# Mutating a nanobody against a PqqD family protein

The target is a PqqD family protein from Thermoplasmata, and the sequence shown may be one domain of it. The site spans a helical region near its C terminus, a loop near its N terminus and a short stretch in the middle of the chain.

Target sequence: MRVKSEKKGFKLEIDKNAKPIRTAEWYEEEGLIRLKVIKFEGRLGKWLCNTLNKPNHIIVNLDEMGSFIWKRCDGKTTIGEILDELKESMGERFEKEGMEPRSFFFLHMLRNQGFIVWREEE

Starting nanobody, 119 residues: QVQLVESGGGLVQAGGSLRLSCTASGRLSSNDYMAWFRQAPGKEREFLATVFLGDDPIYYMDSVKGRFTISRDKGKNTVYLQMDSLKPEDTAVYYCTARSVLPSSSSYWGQGTQVTVSS

Structure prediction before any mutation:
Amino acid sequence: MRVKSEKKGFKLEIDKNAKPIRTAEWYEEEGLIRLKVIKFEGRLGKWLCNTLNKPNHIIVNLDEMGSFIWKRCDGKTTIGEILDELKESMGERFEKEGMEPRSFFFLHMLRNQGFIVWREEE
Amino acid sequence: QVQLVESGGGLVQAGGSLRLSCTASGRLSSNDYMAWFRQAPGKEREFLATVFLGDDPIYYMDSVKGRFTISRDKGKNTVYLQMDSLKPEDTAVYYCTARSVLPSSSSYWGQGTQVTVSS
Repeated sequence: MRVKSEKKGFKLEIDKNAKPIRTAEWYEEEGLIRLKVIKFEGRLGKWLCNTLNKPNHIIVNLDEMGSFIWKRCDGKTTIGEILDELKESMGERFEKEGMEPRSFFFLHMLRNQGFIVWREEE
Repeated sequence: QVQLVESGGGLVQAGGSLRLSCTASGRLSSNDYMAWFRQAPGKEREFLATVFLGDDPIYYMDSVKGRFTISRDKGKNTVYLQMDSLKPEDTAVYYCTARSVLPSSSSYWGQGTQVTVSS
């Protein structure tokens, strides 16, 4: 029996024909991608960082799969092509580690955070 | 550090239902997902279903779509797998896992819970 606070999720649908484009600052270090993410964009947040002598950014370290995908978010490669290339690169790991849903969740998170964009196809 | 404990396995006849639970002891973040896998004796581990903890998108493998439902109780730090219309082919040890979609390569696995479906 389902408890009151229990929630079912929703099916994530990603258009494999979409061509994601990076919009966050990033750099590569030893083959892995590092994202530089601004913590506060508003005047108040910037004032707080300066007042507390804290940086107004964080570094997000991507793992091997994330770095592979990020590098291909160039506005020219479809999500379907990125997944096909990932599958070829990872071999048996792709299915064994559930990399397809992992990739969808990663792209979903990147888009929700504004680190990539893409147009929905007609 | 996260520890995952599965429960709810057991013996059930074909056509029946079971509900598996996976409770995390420790803190998971909105950048994590939880997933269910299973492994029958002598076979490779098979991914089944997953939920992203940020805003609860889900994903099912086709082999279980329509029969299995993943759901979540955030207040209890628990993910469920409702398994309906069970078949003998569903007999396996069922594992829960948690992993970040972001930078960490660390994954956490439960000990597994046995599901046996008799014909």

All structures and binding outcomes here are computational predictions, not measurements. Residues are numbered sequentially along each chain, not by an antibody scheme. Each mutant is compared with the template, the best design so far, which is initially the starting nanobody.

## CDR1 and CDR2 along the target helix

Val51Asn lowers predicted affinity. This CDR2 valine only grazes target Phe105, and the mutant has no reliable bound pose. So slight a contact does not explain the loss; the polar asparagine may instead disturb the nanobody's own packing.

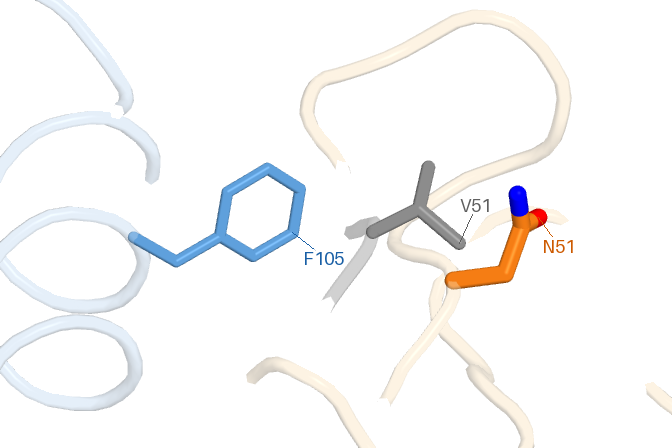
Val51Asn beside target Phe105, with the old side chain gray, the new one orange and target residues blue. The close-ups each come from a single predicted structure, whose polar contacts are dashed; a bond that most other predictions lack is treated as absent in the text.

Tyr59Glu leaves predicted affinity about the same. The CDR2 tyrosine hydrogen-bonds to target Glu100 and packs against Glu100, Pro101 and Phe104. Glutamate retains only Pro101 but forms a salt bridge with target Lys11, which may offset the lost packing. The template keeps Tyr59.

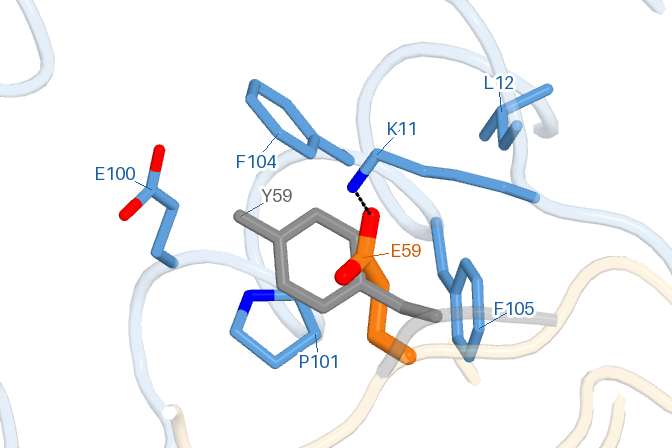
Tyr59Glu with target Lys11, Glu100, Pro101 and Phe104.

With Tyr33Arg, the modelled interaction gets weaker. In CDR1, Tyr33 hydrogen-bonds to target Arg102 and lies against both Arg102 and Phe105. The mutant cannot be placed with confidence, plausibly because it brings a positive charge next to the target arginine.

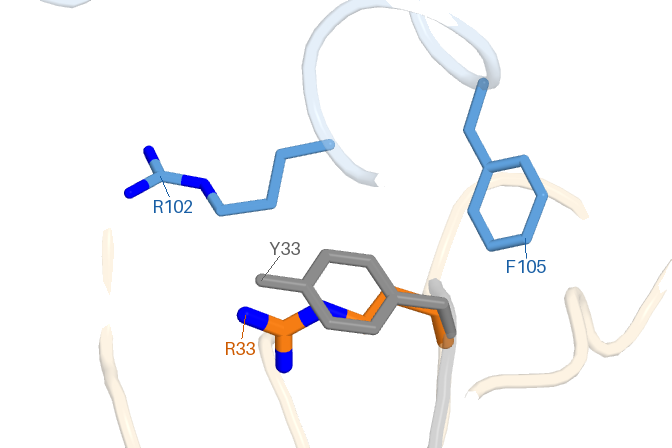
Tyr33Arg laid onto the template's pose, with target Arg102 and Phe105.

Tyr33Phe + Asp56Lys is expected to reduce affinity. Phenylalanine lacks the hydroxyl available to target Arg102, while lysine reverses the charge of a CDR2 residue whose backbone pairs with target Phe10. No dependable pose emerges, and either mutation could be responsible.

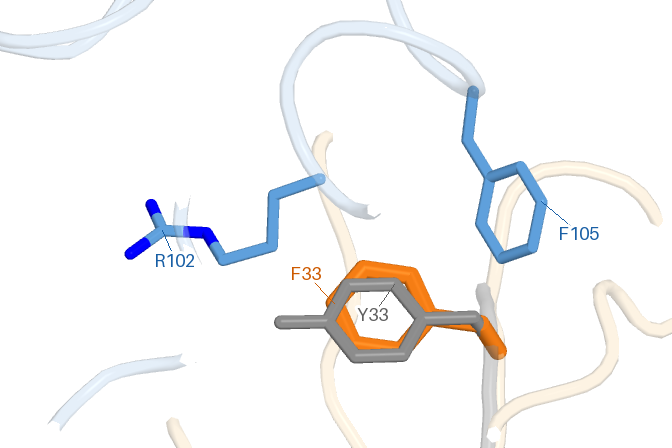
Tyr33Phe laid onto the template's pose, with target Arg102 and Phe105.

For Tyr33Phe + Val101Tyr, predicted affinity falls. The hydroxyl at position 33 is again removed, and a large ring replaces the CDR3 valine that rests on target Phe105. Crowding is possible, but the pose is uncertain and the two effects cannot be separated.

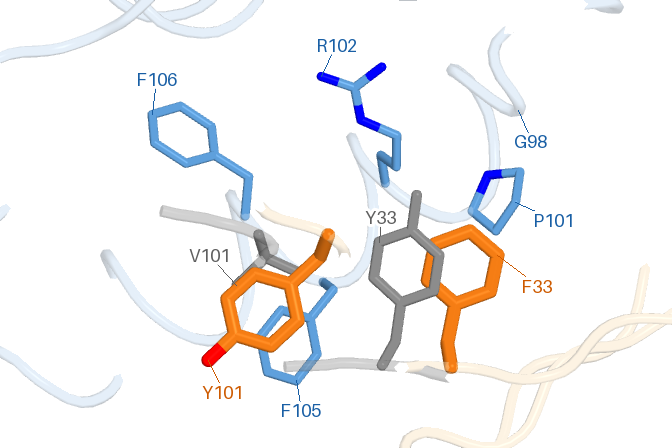
Tyr33Phe + Val101Tyr with target Pro101, Arg102, Phe105 and Phe106.

Asn31Arg + Ile58Gly weakens the modelled interaction. Asn31 in CDR1 only brushes target Met109, whereas Ile58 in CDR2 packs against target Gly9 and Phe10 and forms a backbone hydrogen bond with Phe10. Glycine could loosen this pairing, though the arginine may also contribute, and the mutant has no settled pose.

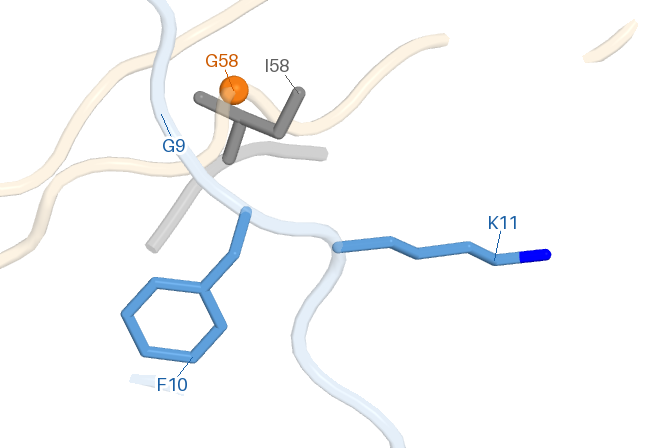
Ile58Gly laid onto the template's pose, with target Gly9, Phe10 and Lys11.

## Around target Phe105 and Met109

Pro57Ser + Leu102Tyr raises predicted affinity. In CDR2, proline packs against target Phe10, Leu12 and Phe105, while serine retains only Leu12. In CDR3, tyrosine preserves leucine's contact with target Met109. Elsewhere, binder Phe37 reaches target Glu97 and binder Ser104 hydrogen-bonds to the backbone of target Asn61, although some packing on target Lys8, Phe10 and His108 is lost. The loops may be settling differently, but neither mutation can be credited alone. This mutant becomes the template.

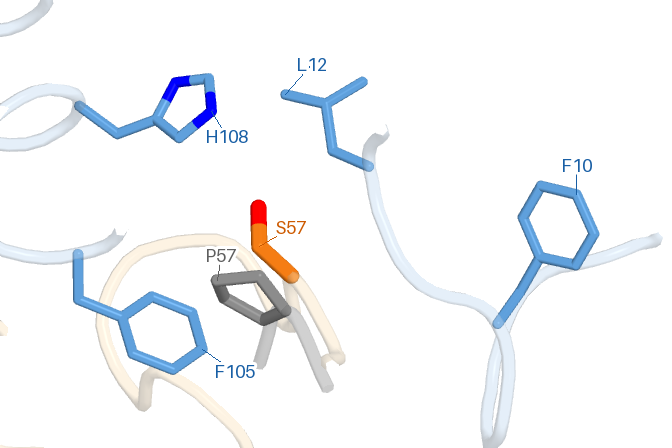
Pro57Ser with target Phe10, Leu12, Phe105 and His108.

Predicted affinity falls sharply with Asn31Lys + Phe52Ala. Asn31 has no stable contact in this template, but Phe52 in CDR2 lies against target Phe105. Alanine would leave much of that ring uncovered, a possible reason why no convincing pose appears, though the lysine's effect is unknown.

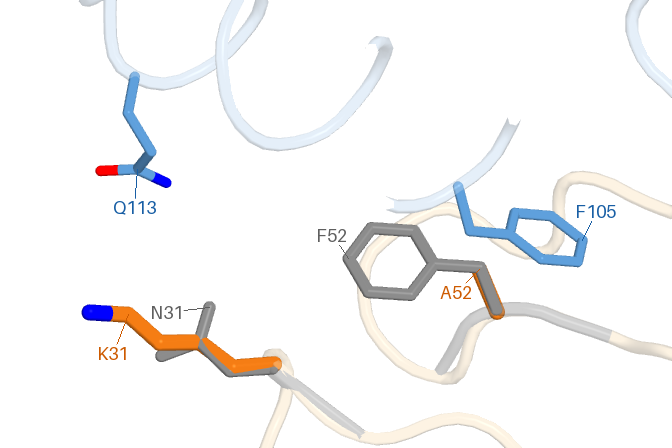
Asn31Lys + Phe52Ala laid onto the template's pose, with target Phe105 and Gln113.

Tyr33Lys + Ser57Leu makes the modelled interaction much weaker. Lysine replaces a ring packed on target Arg102 and Phe105, again introducing positive charge there. Leucine adds bulk where serine meets target Leu12. The binding geometry is unresolved, so repulsion and crowding both remain possible.

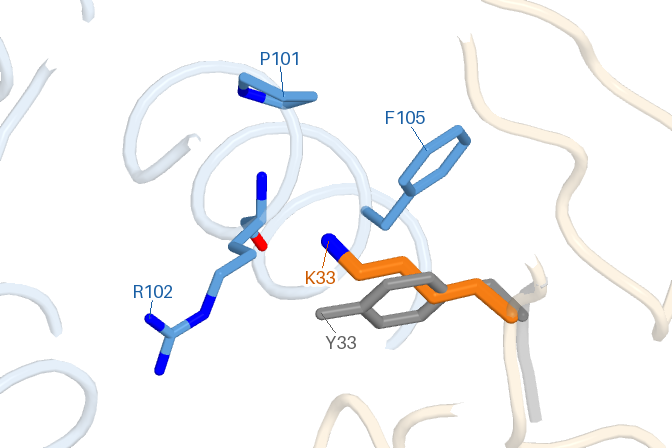
Tyr33Lys laid onto the template's pose, with target Pro101, Arg102 and Phe105.

Tyr33Gly + Thr50Phe is expected to reduce affinity greatly. Glycine removes the side chain facing target Arg102 and Phe105, and phenylalanine enlarges a CDR2 residue already touching target Pro101 and Phe105. No trustworthy pose results, suggesting that the new ring cannot simply stand in for the old one.

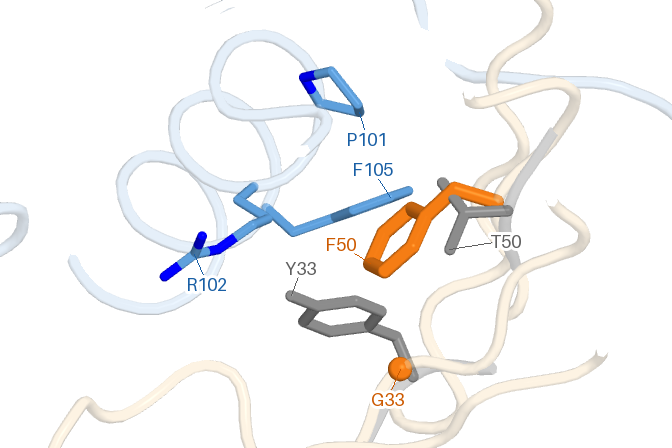
Tyr33Gly + Thr50Phe laid onto the template's pose, with target Pro101, Arg102 and Phe105.

## CDR3 and its neighbours

With Pro103Asn, predicted affinity rises. The CDR3 proline packs against target Leu62 and Phe106, whereas asparagine lies against target Asp63. Binder Tyr33 regains its hydrogen bond to target Arg102, and binder Asn31 and Phe52 reach target Met109 and His108, respectively. Lost are the salt bridge from binder Arg99 to target Asp63 and the recent contacts with target Glu97 and Asn61. A more flexible, polar residue may suit this acidic edge and let the loops reseat. Asn103 joins the template.

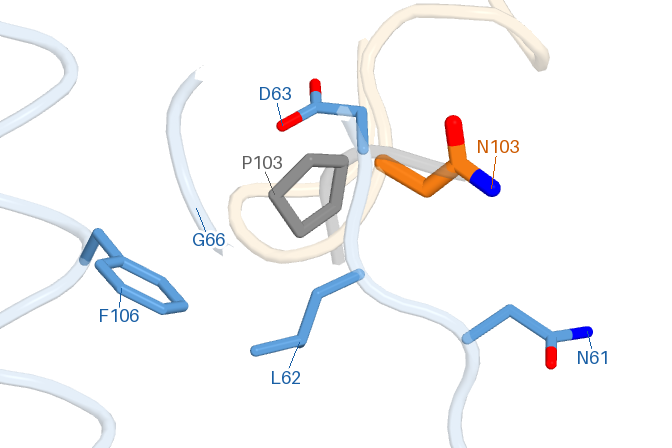
Pro103Asn with target Leu62, Asp63 and Phe106.

Tyr33Ile + Val101Tyr lowers predicted affinity substantially. Isoleucine cannot make tyrosine's hydrogen bond to target Arg102, and Val101 now fits against both target Phe105 and Met109, where a ring may be too large. The pose is unreliable. Both mutants containing Tyr101 fare poorly, but both also alter position 33.

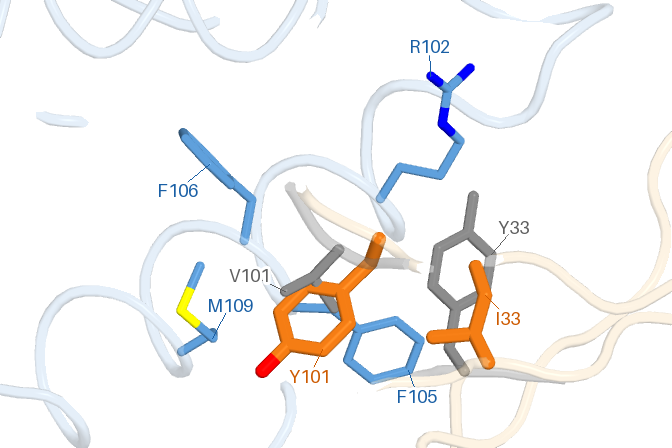
Tyr33Ile + Val101Tyr with target Arg102, Phe105, Phe106 and Met109.

## CDR2 beside the target's N-terminal loop

The modelled interaction weakens with Ser57Ala + Ile58Trp. Alanine keeps target Leu12 and adds Phe10. Tryptophan spreads over target Gly9, Phe10 and Lys11 and extends the backbone pairing from Phe10 to Leu12. However, binder Tyr33 loses its bond to target Arg102 and its packing on Phe105, and binder Phe47 loses a backbone bond to target Lys96. Extra contact at the loop may come at the expense of the fit on the helices. The template is unchanged.

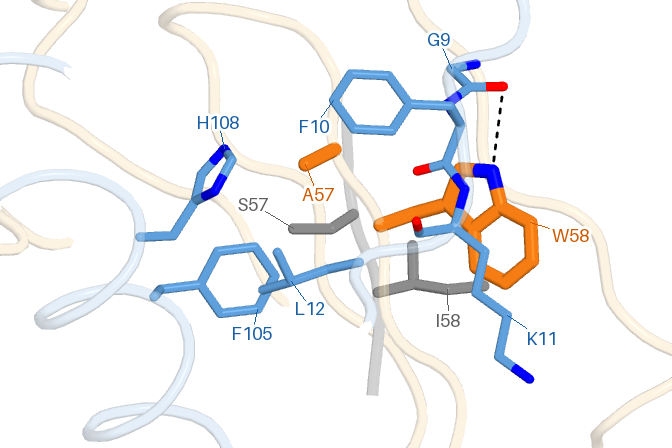
Ser57Ala + Ile58Trp with target Gly9, Phe10, Lys11 and Leu12.

Asp56Gly makes little difference to predicted affinity. Aspartate has no persistent target contact in this template, and glycine only skims target Phe10. Binder Asn31 loses target Met109 and binder Ser104 loses its bond to target Arg102, apparently at little cost. The acidic side chain seems dispensable, but the template retains it.

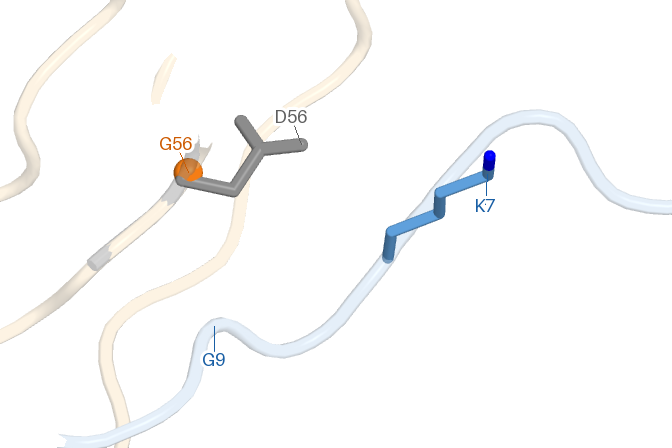
Asp56Gly with target Lys7 and Gly9.

## The helix face and target Asp63

Phe52Leu is expected to enhance affinity. Phenylalanine packs on target Phe105, His108 and Met109, and leucine retains Phe105 and Met109. Binder Ser57 now hydrogen-bonds to target His108, while binder Ile58 gains packing on target Lys11 and a backbone bond with Leu12. Binder Tyr33 loses target Arg102, and binder Asn31 loses target Met109. A smaller hydrophobe may let CDR2 sit closer while still covering the helix. Leu52 is carried forward.

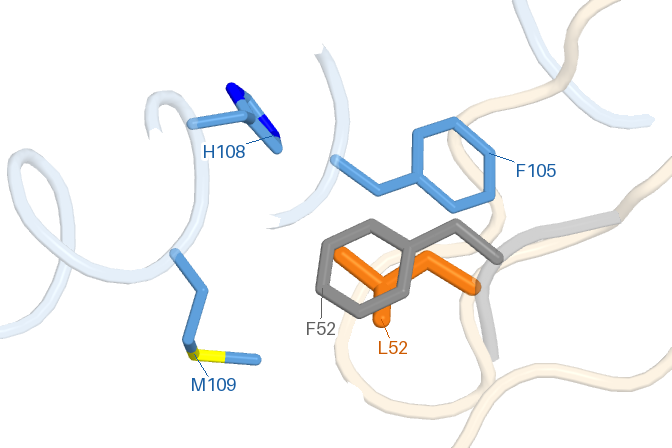
Phe52Leu with target Phe105, His108 and Met109.

Tyr33Asp + Ser104Ala strengthens the modelled interaction. Tyr33 by now touches only target Phe105, a contact that aspartate preserves. In CDR3, alanine gives up serine's side-chain hydrogen bonds to target Asp63 and Arg102 but keeps the backbone bond to Asp63. Binder Tyr59 hydrogen-bonds to target Glu100 and leaves Phe105, which binder Ser57 now touches, and binder Phe47 gains target Gly98. Negative charge may suit the neighbourhood of Arg102, but no salt bridge from Asp33 is seen, and neither mutation is tested alone. Both are retained.

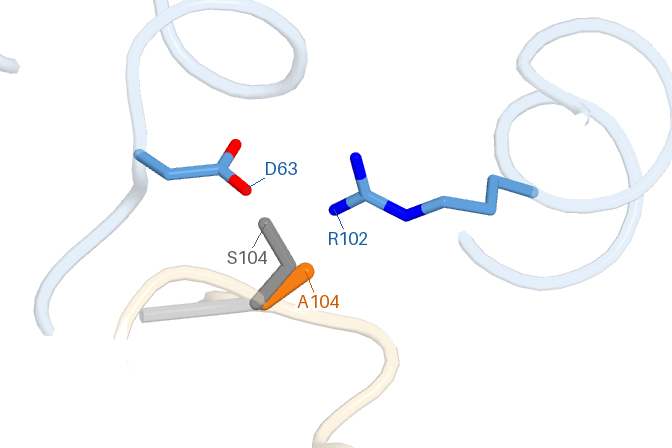
Ser104Ala with target Asp63 and Arg102.

## The final complex

The best design carries Tyr33Asp + Phe52Leu + Pro57Ser + Leu102Tyr + Pro103Asn + Ser104Ala. Its predicted affinity is far higher than that of the starting nanobody, and its interface is modelled with confidence.

Final sequence: QVQLVESGGGLVQAGGSLRLSCTASGRLSSNDDMAWFRQAPGKEREFLATVLLGDDSIYYMDSVKGRFTISRDKGKNTVYLQMDSLKPEDTAVYYCTARSVYNASSSYWGQGTQVTVSS

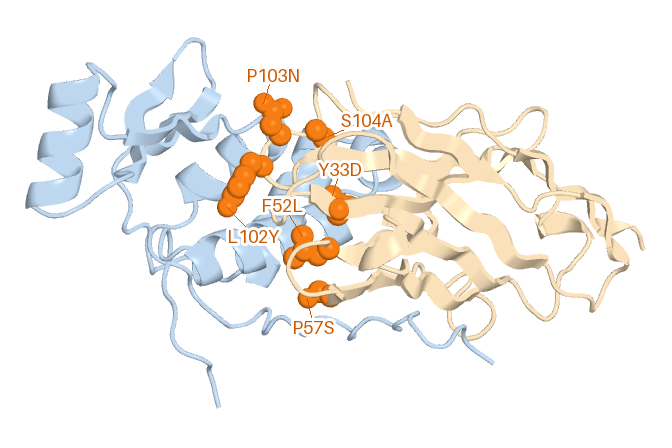
The final complex, with the target pale blue, the binder pale orange and side chains that differ from the start as orange spheres.

## What this target wants from a binder

The predictions favor covering target Phe105 with small or medium side chains, here binder Asp33, Thr50, Leu52, Ser57 and Val101. Position 52 does best with a medium hydrophobe. A large ring fits at binder position 102, where tyrosine ends up against target Val60, Leu62, Phe106, Met109 and Leu110. Beside it, asparagine is preferred to proline at 103, and the backbone at 102 and 104 bonds to target Asp63.

The favored designs also pair the CDR2 backbone with target Phe10 and Leu12, keeping isoleucine at 58. Position 59 accepts tyrosine or glutamate, and 56 tolerates glycine. The framework supplies salt bridges, from binder Arg19 to target Glu6 and from binder Glu44 to target Lys96, though these are not tested by mutation.

The predictions argue against asparagine at binder position 51 and positive charge at 33, next to target Arg102. With less certainty, because the mutations come in pairs, they disfavor large rings at 50, 58 and 101, alanine at 52 and glycine at 58.